An exposed phenylalanine marks one end of a largely helical site on the target, a ferritin from Bacteroidota. From there the site runs through a polar stretch to an isoleucine surrounded by charged side chains. The binder is a 74-residue minibinder with two helices. All structures and outcomes here are computed, and none has been measured.

Target sequence: MLKQKIQKILNDQVNKEYYSSNLYLSMASWAENKGLEGVANWLYAQVEEERMHMLKFLKFINERGGKAIVPAIKQPPMEFKDVYNLFDEVLKHEEYITASINEIVAECFKEKDFSTHNWVQFFVTEQIEEESSVRQIIDKLNLLGKEKNNLYLFDKDIMSLRTTGATTNQ

Starting binder: DDIENMTPEERAAELKEDEEALKDQLAYYKKVQRKYRKAVKAGDERLAAYYKKQLKGMRKFIKEIRKLIAELKQ

The predicted pose of the binder on its target:
């Protein structure tokens, strides 16, 4: 049975992961409006991954005798300056999620909840790989800052940047 | 020390749980270790540093759970 502090921090994380899914959906909608089909498709894939992460936390809470709460979700941003701003916001958000996962690890260690500590290590690994993937995208976009006409090629190529990072789970 | 206040049944249950957690963490440590070595071989210094930090944290956890297991067996 989950300790009250662990149950609370895990429920907070359900909310954060669900918000991440909605944030990336808002970003995907923006990208479609801008004609960035590849960027939009990359973001739609992120929507589904974050939804899966939310469900993993929700199911884990219930499996361990807690009560998972389906949260109200705040409105994500609907406007972005450009694609560079969008991916900066993606990185900031992923860093925020990484920090929240690390807080769960610290609380599990403090409360001696070793089973939850072990389970959450999957998400520690996922965040490492997600930040790395986003930084690769930002690095490529920074190169384009000198050659504005290459944004079309970036949009065509971005999906190839997913295949290596997304398949590390096994 | 909370162990001194445990019943024999509580101590046995805690020991079993902790031994299972240690076994699972050691298996996962090997998976992350392989990711670390792959990142090093690829020359990805930032990714390698992140996995190295994760592995360090996991070693700290393994040390603490082994200490607790030893205390429960006394």

Each candidate is built on the parent, the best design up to that point. Substitutions are always in the binder, and the residues they contact belong to the target.

## Candidate 1

Alanine 21 to valine alters a first-helix residue whose backbone hydrogen-bonds to Asn118. The substitution is predicted to be beneficial and enters the parent. Valine packs against Phe114, Ser115 and Asn118, probably filling space that alanine leaves empty.

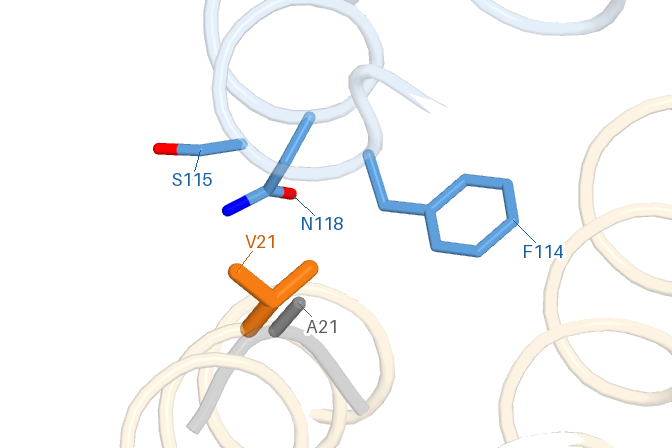
Alanine 21 to valine beside Phe114, Ser115 and Asn118, with the old side chain gray, the new one orange and target residues blue. Throughout, dashed lines are the polar contacts of just the one model drawn; some don't hold up in repeat predictions, and the text doesn't count them.

## Candidate 2

Leucine 47 to serine replaces a second-helix residue that grazes Ile128 and Ser132. This is expected to reduce affinity, so the parent stays. Serine makes the same faint contacts, but binder Tyr51 stops packing on Glu129 and binder Gln54 on Ile128. Leucine may help support this part of the interface.

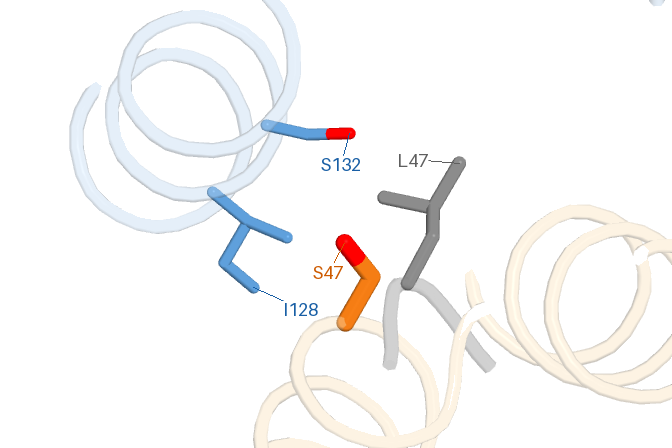
Leucine 47 to serine near Ile128 and Ser132.

## Candidate 3

Arginine 46 to tyrosine removes a positive charge lying against the similarly charged Arg135. The substitution is predicted to be deleterious and is dropped. Tyrosine hydrogen-bonds to Glu131 and Arg135 and packs on Ser132 and Arg135. These contacts look favorable and do not explain the result, although binder Asp1 does lose a salt bridge to Lys112.

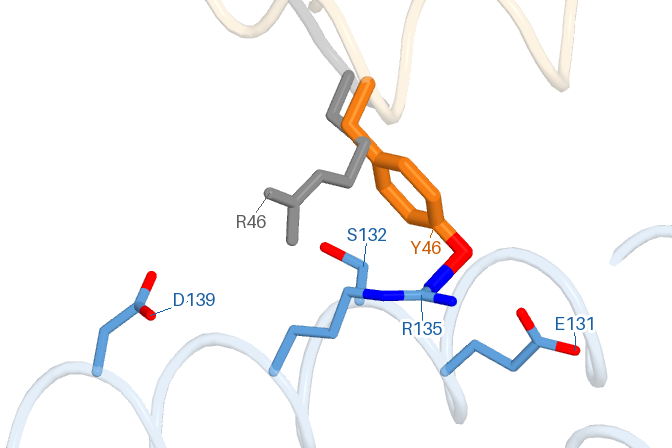
Arginine 46 to tyrosine with Glu131, Ser132, Arg135 and Asp139.

## Candidate 4

This candidate combines glutamine 25 to phenylalanine, glutamine 33 to arginine, arginine 46 to lysine and leucine 47 to lysine. Gln25 packs on Asn118, Gln33 has no stable contact, Arg46 rests on Arg135, and Leu47 brushes Ile128 and Ser132. The set is expected to reduce affinity sharply and is discarded. The binder cannot be placed reliably on the target, leaving no new contacts to interpret and no single substitution to blame.

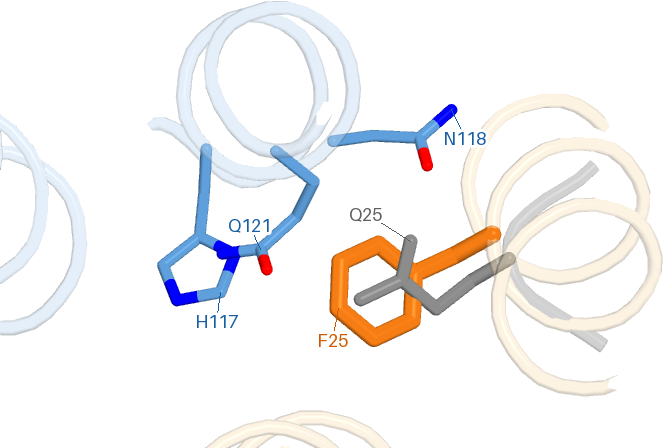
Glutamine 25 to phenylalanine, overlaid on the parent's pose, near His117, Asn118 and Gln121.

## Candidate 5

Tyrosine 50 to alanine trims a second-helix residue that packs on Ile128. Predicted to be strongly beneficial, this candidate becomes the parent. Alanine still touches Ile128, while binder Gln54 gains a hydrogen bond to the Gln121 backbone and binder Gln25 one to His117. Removing the ring plausibly lets the helices settle better against the target.

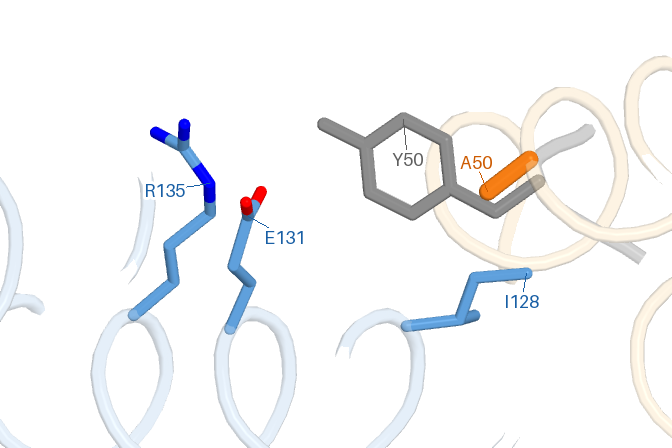
Tyrosine 50 to alanine beside Ile128, Glu131 and Arg135.

## Candidate 6

Lysine 60 to valine changes a residue in light contact with Phe109. The effect is predicted to be neutral, and lysine stays. Valine packs on the ring, but binder Gln25 loses its bond to His117, which may offset any gain.

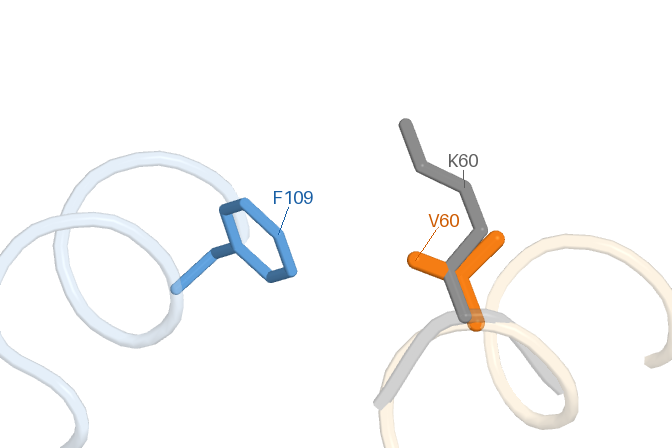
Lysine 60 to valine next to Phe109.

## Candidate 7

Tyrosine 51 to phenylalanine takes the hydroxyl from a residue that packs on Ile128 and Glu129 and hydrogen-bonds to the latter. Affinity is expected to stay about the same, and the parent is retained. Phenylalanine keeps the packing without the hydrogen bond, suggesting that the hydroxyl adds little.

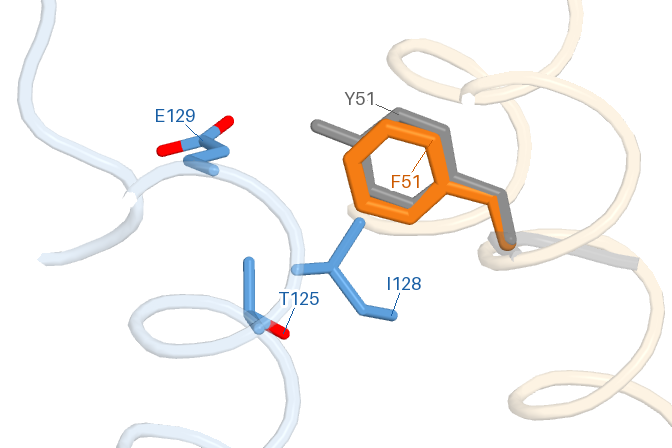
Tyrosine 51 to phenylalanine with Thr125, Ile128 and Glu129.

## Candidate 8

Here the substitutions are glutamine 25 to phenylalanine, glutamine 33 to arginine, arginine 34 to lysine and alanine 50 to tyrosine. Gln25 contacts His117 and Asn118, Ala50 touches Ile128, and the other two have no steady partner. Together they are predicted to be strongly deleterious, and none is kept.

The binder adopts a different pose. Phe25 moves to Phe109, while Tyr50 packs on Thr98, Gln127, Ile128 and Glu131 and bonds to the Val124 backbone. The restored tyrosine is suspect given candidate 5, though Phe25 and Arg33 also occur in candidate 4.

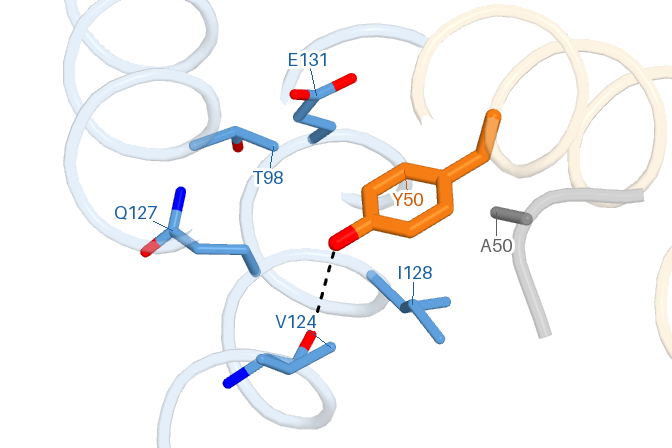
Alanine 50 to tyrosine among Thr98, Val124, Gln127, Ile128 and Glu131.

## Candidate 9

Aspartate 18 to valine, tyrosine 28 to glycine, leucine 47 to asparagine and glutamine 54 to glutamate come together. Tyr28 and Gln54 both hydrogen-bond to Gln121 and Thr125, Leu47 grazes Ile128 and Ser132, and Asp18 has no lasting contact. The combination is expected to reduce affinity greatly, so the parent stands.

Gly28 loses all of tyrosine's contacts and may weaken the helix. Asn47 bonds to Ser132, and Glu54 keeps most of glutamine's contacts but loses the Gln121 backbone, to which a carboxylate cannot donate a hydrogen bond. Any of these could contribute.

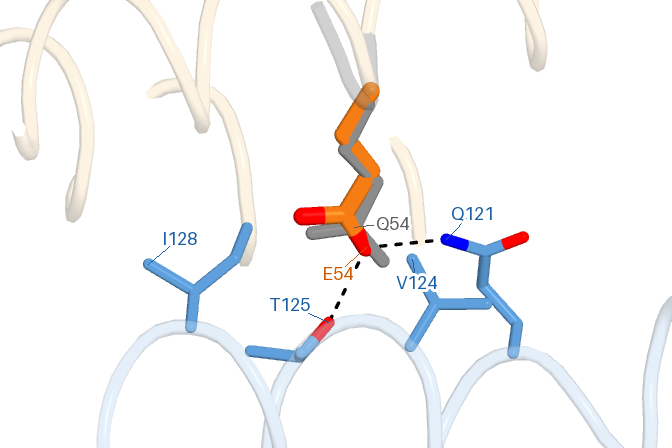
Glutamine 54 to glutamate with Gln121, Val124, Thr125 and Ile128.

## Candidate 10

This set comprises aspartate 1 to alanine, valine 21 to tyrosine, aspartate 44 to serine and glutamine 54 to threonine. Asp1 has no stable partner, Val21 sits on Phe114 and Ser115, Asp44 skims Ser132 and Gln136, and Gln54 bonds to Gln121 and Thr125. The candidate is predicted to be highly deleterious and is set aside.

Tyr21 reaches Phe114 and His117, but Thr54 only brushes Val124 and Ile128. Threonine is probably too short to make glutamine's hydrogen bonds, although its effect is not isolated.

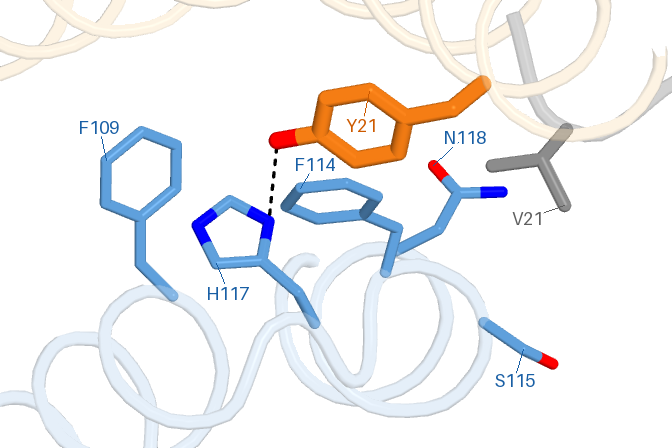
Valine 21 to tyrosine near Phe109, Phe114, Ser115, His117 and Asn118.

## Candidate 11

Tyrosine 28 to phenylalanine is joined by valine 32 to isoleucine, alanine 50 to lysine and tyrosine 51 to methionine. Tyr28 bonds to Gln121 and Thr125, Val32 grazes Thr125, Ala50 and Tyr51 pack on Ile128, and Tyr51 also holds Glu129. A large drop in affinity is expected, and the parent is unchanged.

Ile32 packs on Thr125 and Lys50 forms a salt bridge with Glu131, but Phe28 loses its hydrogen bonds and Met51 loses Glu129. Those losses, or renewed bulk at position 50, may outweigh the gains.

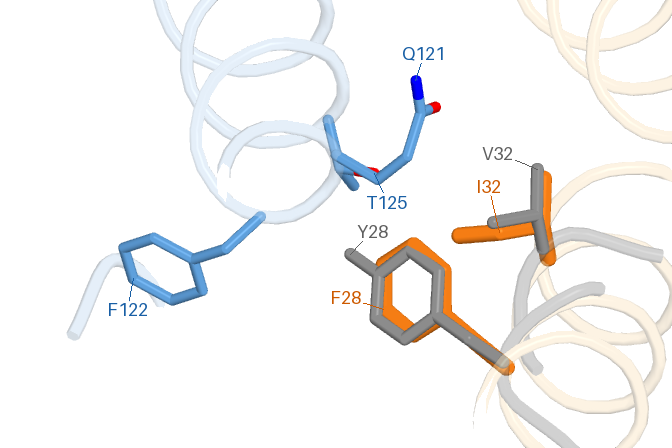
Tyrosine 28 to phenylalanine and valine 32 to isoleucine near Gln121, Phe122 and Thr125.

## Candidate 12

Leucine 26 to glutamate affects a first-helix residue with no persistent target contact. It is predicted to be neutral and is not adopted. Glutamate finds no partner either, which likely explains the indifference.

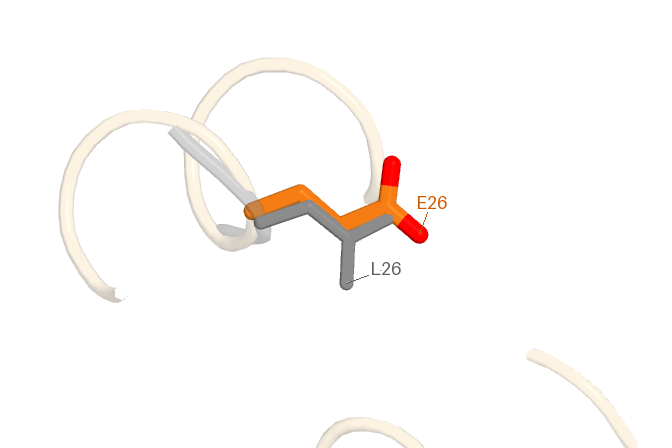
Leucine 26 to glutamate, with no target residue close enough to draw.

## Candidate 13

The substitutions are glutamate 14 to arginine, glutamine 25 to serine, isoleucine 62 to phenylalanine and leucine 68 to phenylalanine. Gln25 contacts His117 and Asn118, Leu68 lightly touches Phe114, and Glu14 and Ile62 have no steady partner. The set is expected to enhance affinity, and all four pass into the parent.

Arg14 hydrogen-bonds to the Lys112 backbone, Ser25 bonds to Asn118, and Phe68 packs on Lys112 and Phe114. Phe62 has no stable target contact. A closer grip around Phe114 is a plausible cause, but the credit cannot be divided.

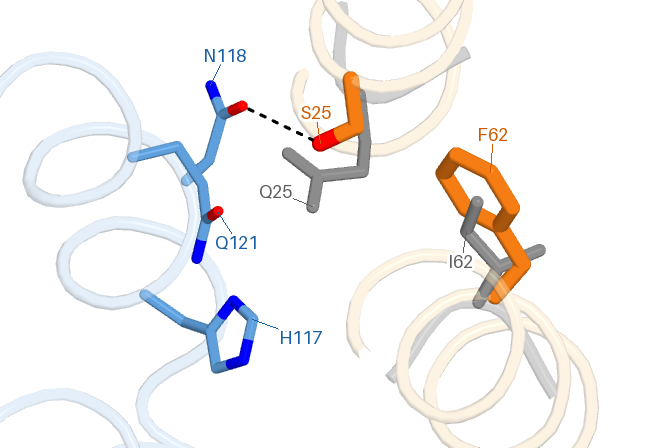
Glutamine 25 to serine and isoleucine 62 to phenylalanine, with His117, Asn118 and Gln121.

## Candidate 14

Glutamate 19 to glutamine, lysine 41 to arginine, glutamate 45 to lysine and lysine 60 to isoleucine are made together. Only Lys60 has a steady contact, with Phe109. The group is predicted to be neutral and is not carried forward. Isoleucine also packs on Phe109, so lysine's hydrocarbon stem apparently serves about as well. The others remain without partners.

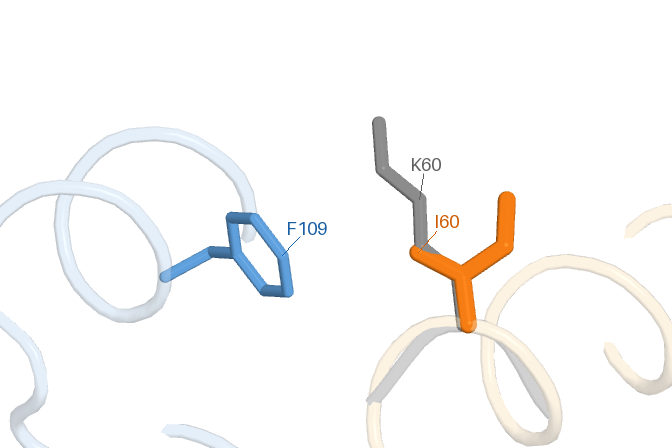
Lysine 60 to isoleucine against Phe109.

## Candidate 15

This candidate carries glutamate 19 to glutamine, glutamine 54 to arginine, lysine 60 to valine and isoleucine 65 to leucine. Glu19 has no lasting contact, Gln54 bonds to Gln121 and Thr125, Lys60 packs on Phe109, and Ile65 on Phe114. These are expected to reduce affinity substantially, so the parent stays.

Arg54 and Leu65 keep their predecessors' contacts, Val60 loses Phe109, and salt bridges to Lys3 and Lys112 disappear. Gln19 and Val60 each appear in earlier neutral candidates, which points toward position 54 or 65, though the contacts do not settle it.

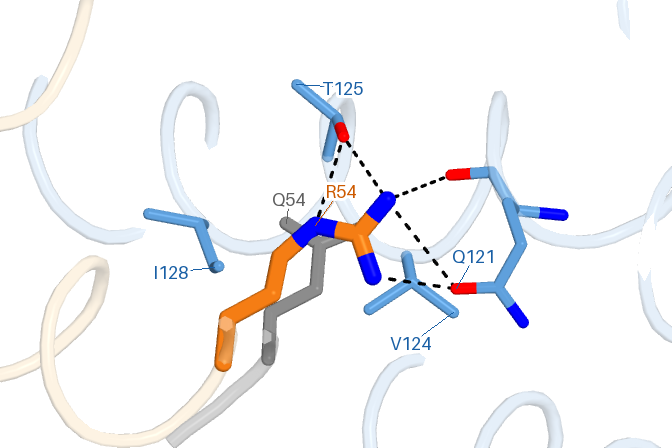
Glutamine 54 to arginine with Gln121, Val124, Thr125 and Ile128.

## Candidate 16

Serine 25 to proline replaces a residue that hydrogen-bonds to Asn118. Predicted to be deleterious, it is left out. Proline only grazes Asn118, and the missing bond and a strained helix are both likely costs.

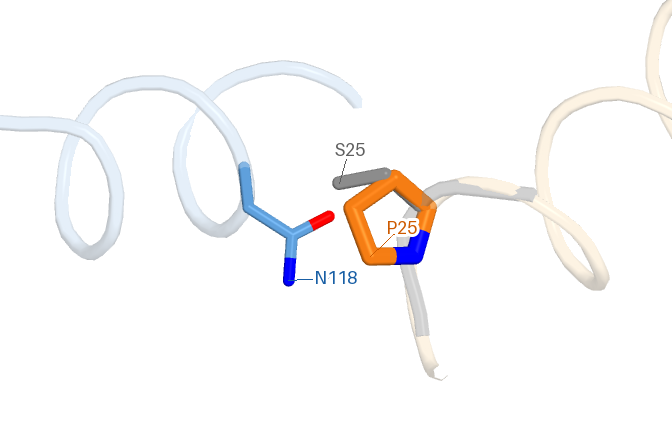
Serine 25 to proline beside Asn118.

## What the target wants

The best design is candidate 13, with a confidently modelled interface and much higher predicted affinity than the start. It carries Arg14, Val21, Ser25, Ala50, Phe62 and Phe68.

Final binder: DDIENMTPEERAARLKEDEEVLKDSLAYYKKVQRKYRKAVKAGDERLAAAYKKQLKGMRKFFKEIRKFIAELKQ

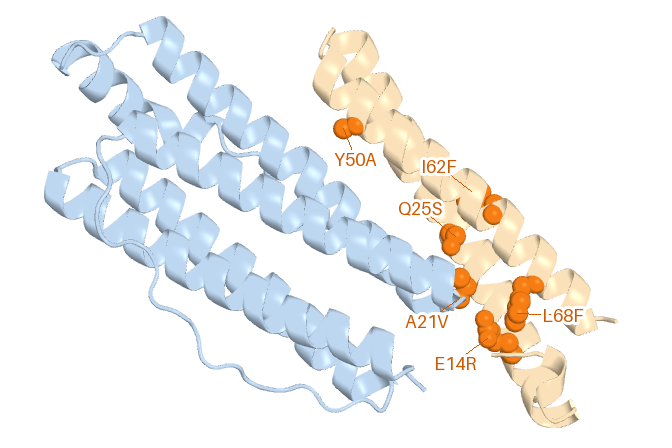
The final complex, with the target pale blue, the binder pale orange and side chains that differ from the start as orange spheres.

The predictions favor hydrophobic cover for target Phe114, supplied by binder Val21, Phe61, Ile65 and Phe68, the last supported only as part of a group. In the polar middle, they favor a hydrogen-bonding side chain at binder position 25 for Asn118, and keeping Tyr28 and Gln54 for Gln121 and Thr125. Every candidate that changes either of those two fares much worse, though always with other substitutions present.

Against target Ile128, the clearest preference is for a small residue at binder position 50, beside an aromatic ring at 51. Position 60 tolerates lysine, valine or isoleucine. The predictions disfavor tyrosine at 46 or 50, serine at 47 and proline at 25, and less certainly phenylalanine at 25.